Interviewer: The target is the bacterial protein BdrN: MADVSPSWKDWHCYRNPLRVYSPDFDILVSYFNEVYPIIDASDNTERDRFDVCFDNWIKKDYWIKIIHNIEVDLINSSKDEQEFLNTFITWIKEALQHTSVIVVEGNL

The starting design is an 82-residue minibinder: QDLEALAQIARIDALGSREEQFRLLVRILRRYKAIVRASPDPELRQRYRRRGRQIRERFEPIAYPGAWIRLDPAAAARRAAQ

Predicted structure:
Amino acid sequence: MADVSPSWKDWHCYRNPLRVYSPDFDILVSYFNEVYPIIDASDNTERDRFDVCFDNWIKKDYWIKIIHNIEVDLINSSKDEQEFLNTFITWIKEALQHTSVIVVEGNL
Amino acid sequence: QDLEALAQIARIDALGSREEQFRLLVRILRRYKAIVRASPDPELRQRYRRRGRQIRERFEPIAYPGAWIRLDPAAAARRAAQ
């Protein structure tokens, strides 16, 4: 397993990580869970739900679904939520031009 | 049955303030994350993920989740090699 994919140390070299905290993160957790179960890209194992304490290696196909689900809800969200969600999906869409996997590192 | 998770819950419960409890919770869960990241054993990774979930759920009222969202490690490794 470890010899098949880079270690967690390698991804700390990212520049421009997106940091998200509560309450904004609480909004996202629901959308993440909507696409679960997934096959996690780190080790190709099935995960039953999004994990707020650990790493979630989410492949592009799942991100496309997450973005779609956010977009269909967007008009019915509050103005503050719309601003956050638009910023978030813009960042994800740009990232997906450069990678097929985006990692959500749960902080707690 | 899970003596490790119960021991950590007891440690957190013994602290006198929510702030102290939060700091220890964070430290324990960061340690578990490091174990999961380092372990080549899928069963050990799953065990520590379950432990982390159990401990966090016990202290949900004081937990303030957040995240770092990053490119995959392969992309990061290519940039680090430059």

Where do they meet?

Designer: Binder residues 66 to 70 form a strand that pairs with two target segments, around L18 to V20 and V103 to N107. The binder's second and third helices cover target F54, L108 and nearby charged residues, while its fourth reaches target W57. All structures and binding outcomes here are computed from models, not measured.

Interviewer: Is the R53V mutant going to bind the target worse?

Designer: Yes, it is predicted to bind worse. Binder R53, in the third helix, forms salt bridges with target D48 and D51. Valine cannot pair with these acids, which may be why the mutant has no reliable placement. R53 stays.

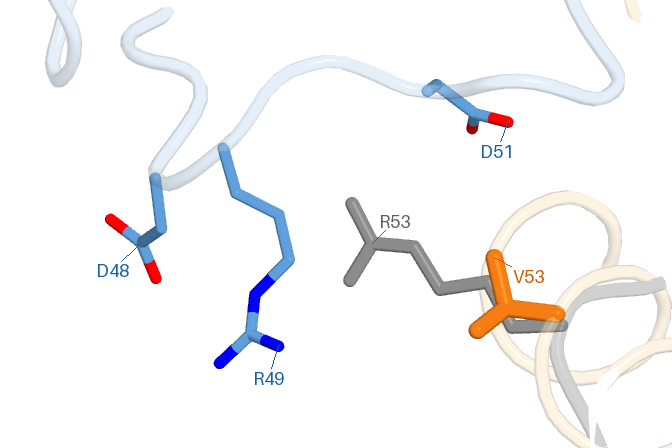
R53V near target D48, R49 and D51, with the old side chain gray, the new one orange and target residues blue. The close-ups each come from a single predicted structure, whose polar contacts are dashed; the text counts only contacts that most of the models share.

Interviewer: What happens to binding with L71S?

Designer: It likely goes up. In the loop after the binder's strand, leucine rests against target Y14, A95 and T99. Serine instead meets target W91 and hydrogen-bonds to target N16 through both side chain and backbone, suggesting that a small polar group seats this loop better. The edit is kept.

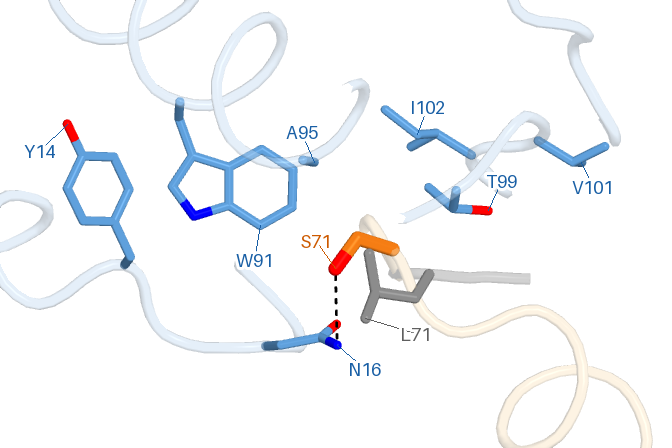
L71S with target Y14, N16, W91, A95 and T99.

Interviewer: Is W68D worse at binding than the best design so far?

Designer: Yes, far worse in the prediction. Binder W68 lies against target P17 and R19, its backbone bonded to target E105. With aspartate, no dependable arrangement emerges. Aspartate is a poor strand former and might also repel that glutamate.

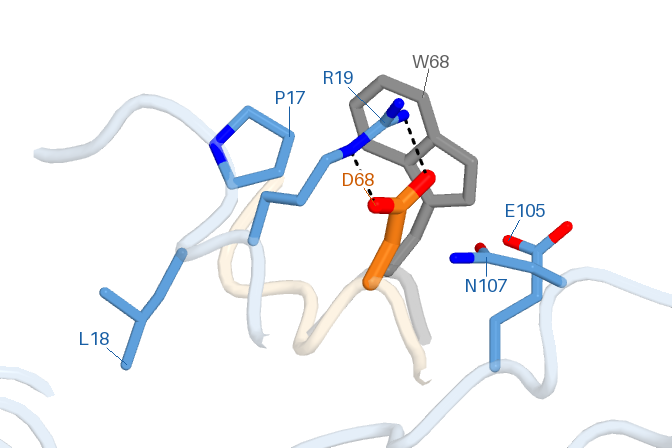
W68D with target P17, R19 and E105.

Interviewer: Does L29Y with R53L weaken or strengthen the association?

Designer: It is predicted to weaken it greatly. Binder L29, in the second helix, only grazes target C53 and L108, and the mutant cannot be placed with confidence. Tyrosine may crowd that spot while leucine forfeits the salt bridges at 53, but their effects cannot be separated.

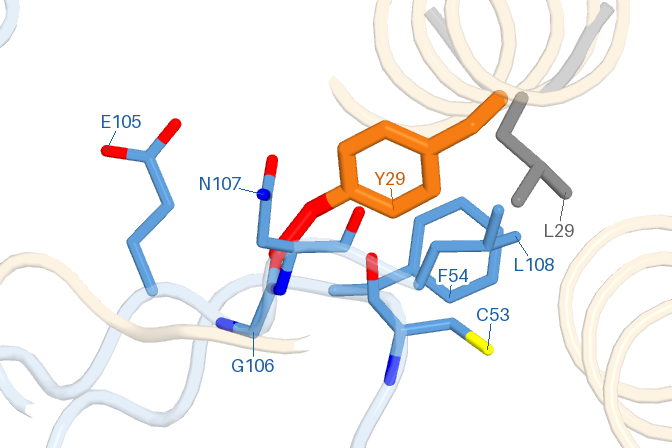
L29Y near target C53, F54 and L108, with the old binder laid onto the new pose.

Interviewer: Is A63F going to bind worse?

Designer: Yes, much worse, by the prediction. Binder A63, late in the third helix, just brushes target L108. Phenylalanine leaves the complex uncertain, so light contact need not mean there is room for a ring.

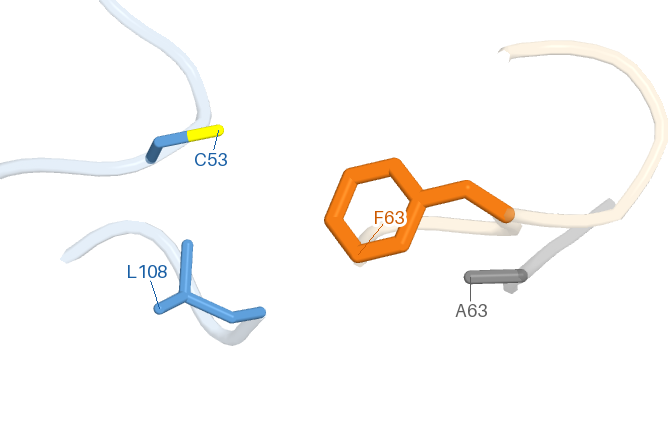
A63F with target C53 and L108.

Interviewer: What happens to binding with A63L and A67Y together?

Designer: It likely falls sharply. Binder A67 sits against target F25 and pairs its backbone with target V20. With both alanines enlarged, no convincing fit appears. Crowding is plausible at either position.

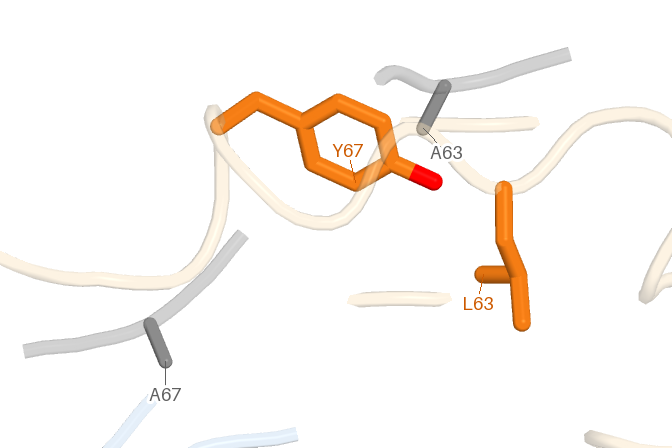
A67Y and A63L, with the old binder laid onto the new pose.

Interviewer: Is R37K with W68R worse than the best design so far?

Designer: Yes, its predicted binding is worse. Binder R37, in the second helix, bridges to target D55 and E105. The mutant sits differently, with K37 against target C53, F54 and L108, and R68 pairing with target E105 but close to the like charge of target R15. Either edit could drive the rearrangement.

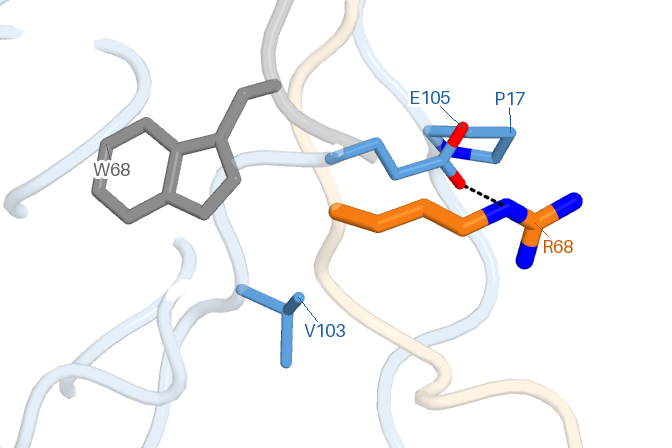
W68R near target P17, V103 and E105, with the old binder laid onto the new pose.

Interviewer: Does A67G weaken or strengthen the association?

Designer: It weakens it greatly in the model. Alanine's contacts with target F25 and V20 disappear, and the binder sits differently, with glycine bonding to the backbone of target V103. The methyl group probably helps hold the strand in register, whereas glycine adds flexibility.

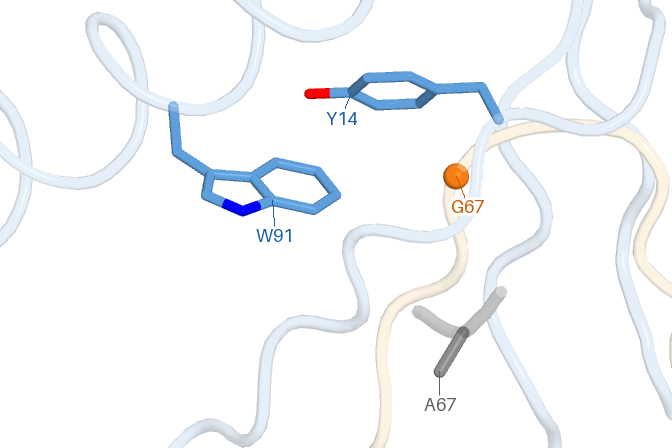
A67G with target Y14 and W91, the old binder laid onto the new pose.

Interviewer: Is A67T with P73N going to bind worse?

Designer: Yes, it is expected to bind far worse. Threonine keeps the contacts with target V20 and F25 and adds a hydrogen bond to the backbone of target E105. But the binder shifts, and where its P73 meets target W57 and V101, asparagine only skims target Y14. Looser packing of the fourth helix may contribute, though neither edit is isolated.

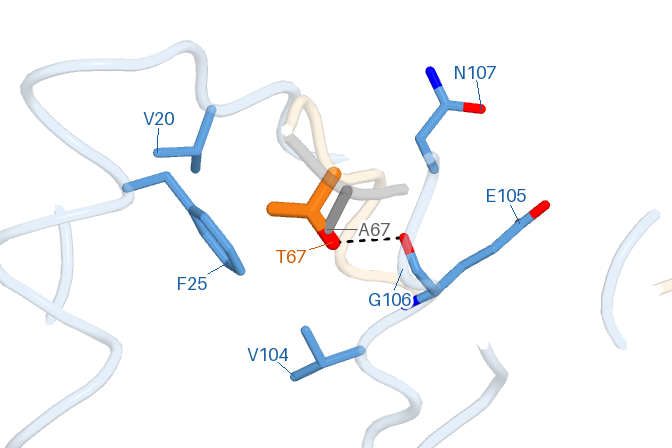
A67T with target V20, F25 and E105.

Interviewer: What happens to binding with R70E?

Designer: It likely goes up a great deal. In the binder's strand, arginine forms a salt bridge with target E105. Glutamate keeps the backbone bond to target V103 and gains a hydrogen bond to target N16, but puts a like charge beside E105. The new bond may help, yet the contacts do not fully explain so large a gain. R70E is carried forward with L71S.

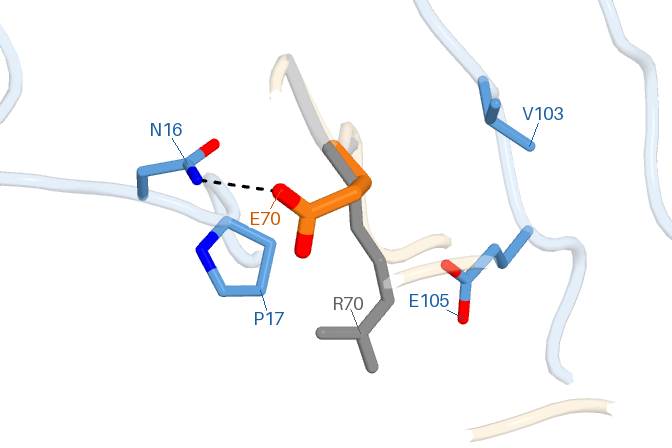
R70E with target N16, P17, V103 and E105.

Interviewer: Is L29M with R56K worse than the best design so far?

Designer: Yes, it is computed to bind far worse. Binder L29 now lies against target C53 and L108, and binder R56, in the third helix, against target V52 and C53. In the shifted mutant, methionine moves to target F54, lysine finds no lasting partner, and binder R53 loses target D48. This pair alone cannot show which edit is responsible.

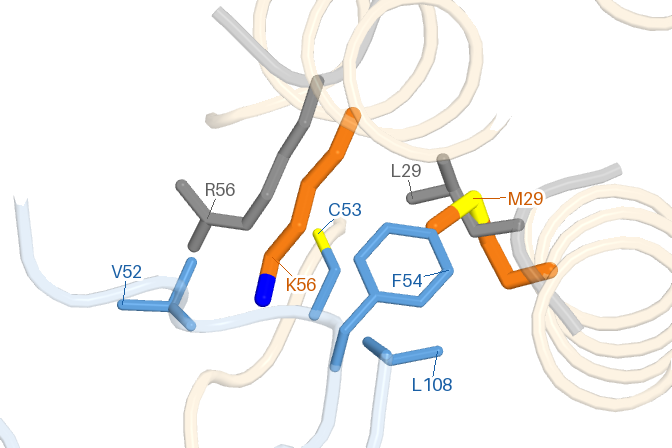
R56K and L29M with target V52, C53, F54 and L108.

Interviewer: Does W68T weaken or strengthen the association?

Designer: Neither, as predicted binding is about the same. Threonine gives up target R19 but touches target P17 and E105 and preserves the backbone bond. Unlike aspartate, it suits a strand, so backbone pairing may matter more here than a large ring. The best design so far keeps W68.

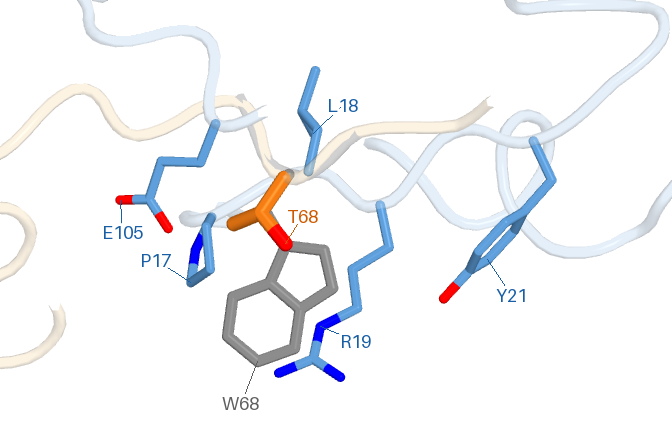
W68T with target P17, R19 and E105.

Interviewer: Is V26N with K33V going to bind worse?

Designer: Yes, far worse in the model. In the second helix, binder V26 contacts target L108, and binder K33 hydrogen-bonds to the backbone of target G106. The mutant docks differently, with asparagine hardly reaching the target and valine meeting target F54 and L108 without that bond. Either loss could matter.

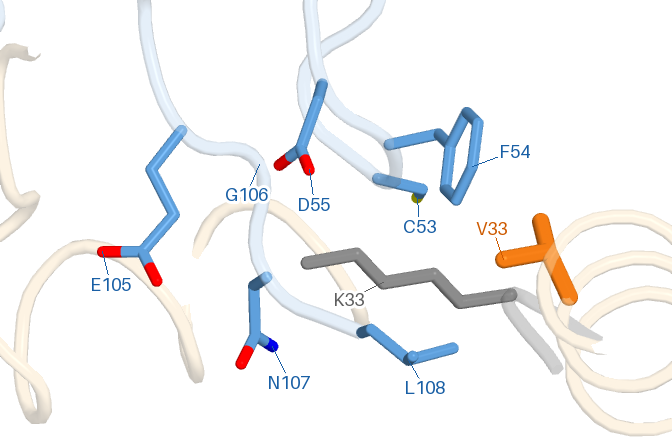
K33V with target F54, G106 and L108.

Interviewer: What happens to binding with E70V?

Designer: It likely drops steeply. Glutamate's bonds to target N16 and V103 give way to backbone pairing with target L18 and packing against target W91 and V104. Binder P65 also loses its backbone pairing with target S22. Valine may draw this position toward the hydrophobic surface and displace the strand.

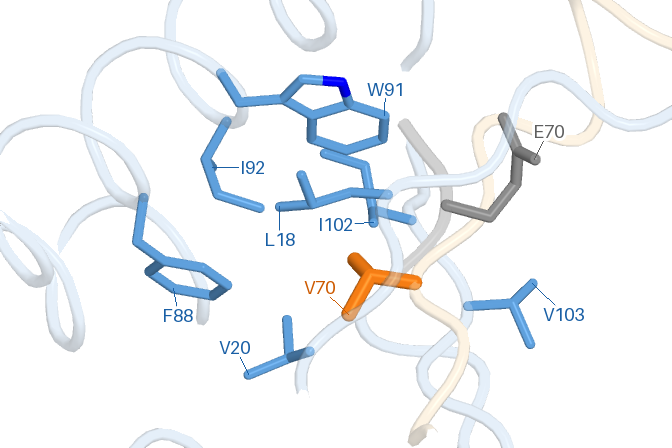
E70V near target L18, W91 and V103, with the old binder laid onto the new pose.

Interviewer: Is R56K alone worse than the best design so far?

Designer: Yes, predicted binding is far worse. Arginine lies along target V52 and C53, whereas lysine yields no trustworthy complex. The charge is unchanged, so arginine's broad, flat end may be what counts. This edit could also account for the decline seen alongside L29M.

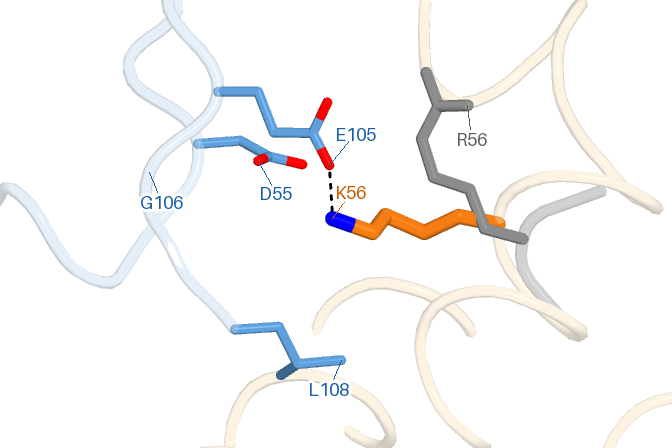
R56K with target D55, E105, G106 and L108, the old binder laid onto the new pose.

Interviewer: Does R53H with A76M weaken or strengthen the association?

Designer: It is predicted to weaken it severely. Histidine hydrogen-bonds to target D51 but lacks arginine's salt bridge to target D48, and binder E57 loses its bridge to target R49. In the fourth helix, methionine adds target V101 to alanine's contacts with W57 and V103. Lost charge pairing would fit the other mutants at 53, but methionine may share the blame.

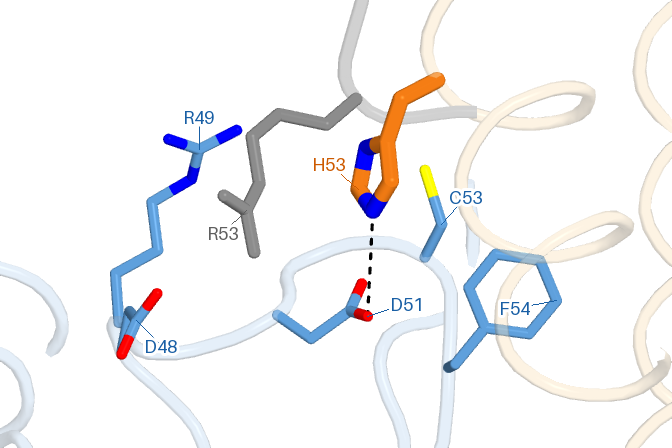
R53H with target D48, R49, D51, C53 and F54.

Interviewer: Is R56Y with W68T going to bind worse?

Designer: No, it is predicted to bind better. Tyrosine retains arginine's contacts with target V52 and C53 and also reaches target L108, while threonine again preserves the strand pairing. Since W68T alone changes little, the gain probably comes from tyrosine, whose flat ring suits this nonpolar patch. Both edits are kept.

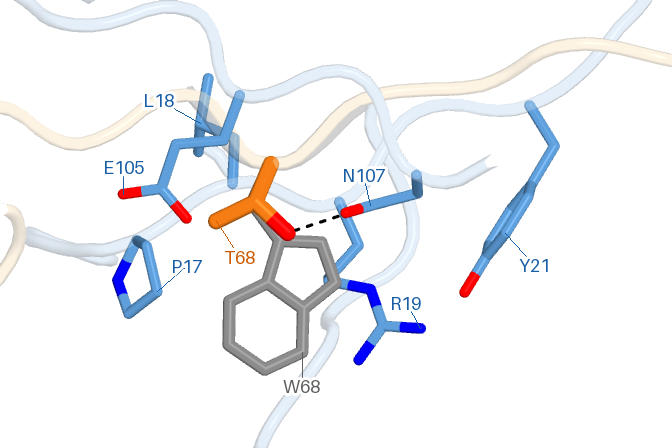
W68T with target P17, R19, E105 and N107.

Interviewer: What happens to binding with K33L?

Designer: It likely goes down a long way. Leucine still touches target F54 but cannot make lysine's hydrogen bond to the backbone of target G106. Binder L29 and I69 also lose target C53 and V20, respectively. Lysine's polar tip seems to help position the helix, and K33 stays.

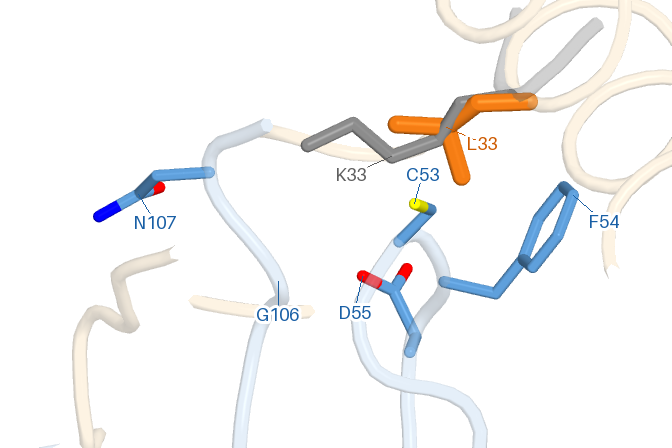
K33L with target C53, F54 and G106.

Interviewer: Which design ranks highest overall?

Designer: The one carrying R56Y, W68T, R70E and L71S, which has a confidently modelled interface and is predicted to bind far better than the start: QDLEALAQIARIDALGSREEQFRLLVRILRRYKAIVRASPDPELRQRYRRRGRQIYERFEPIAYPGATIESDPAAAARRAAQ

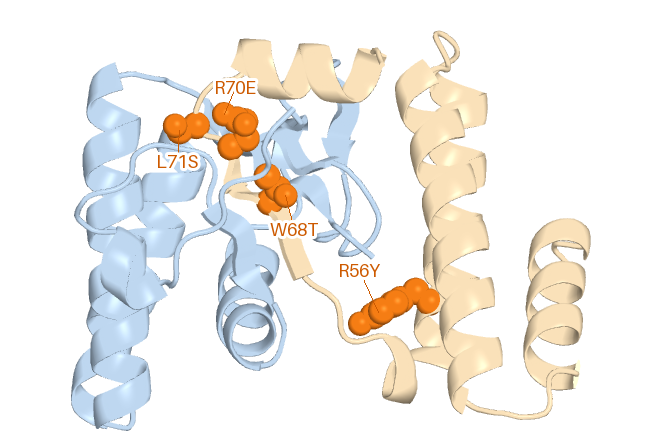
The final complex, with the target pale blue, the binder pale orange and the side chains that differ from the start as orange spheres.

Interviewer: What does this target want from a binder?

Designer: The predictions favor a strand held in register between the target's two segments. That means a small alanine at binder 67 against target F25, threonine or tryptophan at 68, and glutamate at 70 with serine at 71, both hydrogen-bonding to target N16. Binder I69 fills the hydrophobic patch at target F88 and W91, though no mutant tests it.

On the binder's helices, they favor a flat side chain at 56, preferably tyrosine, lysine at 33 to reach the backbone of target G106, and arginine at 53 for target D48 and D51. Support for keeping binder R37, P73 and A76 is less direct, coming only from paired edits.

They disfavor phenylalanine at 63, glycine at 67, aspartate at 68, lysine at 56, and aliphatic replacements for the charged side chains at 33, 53 and 70.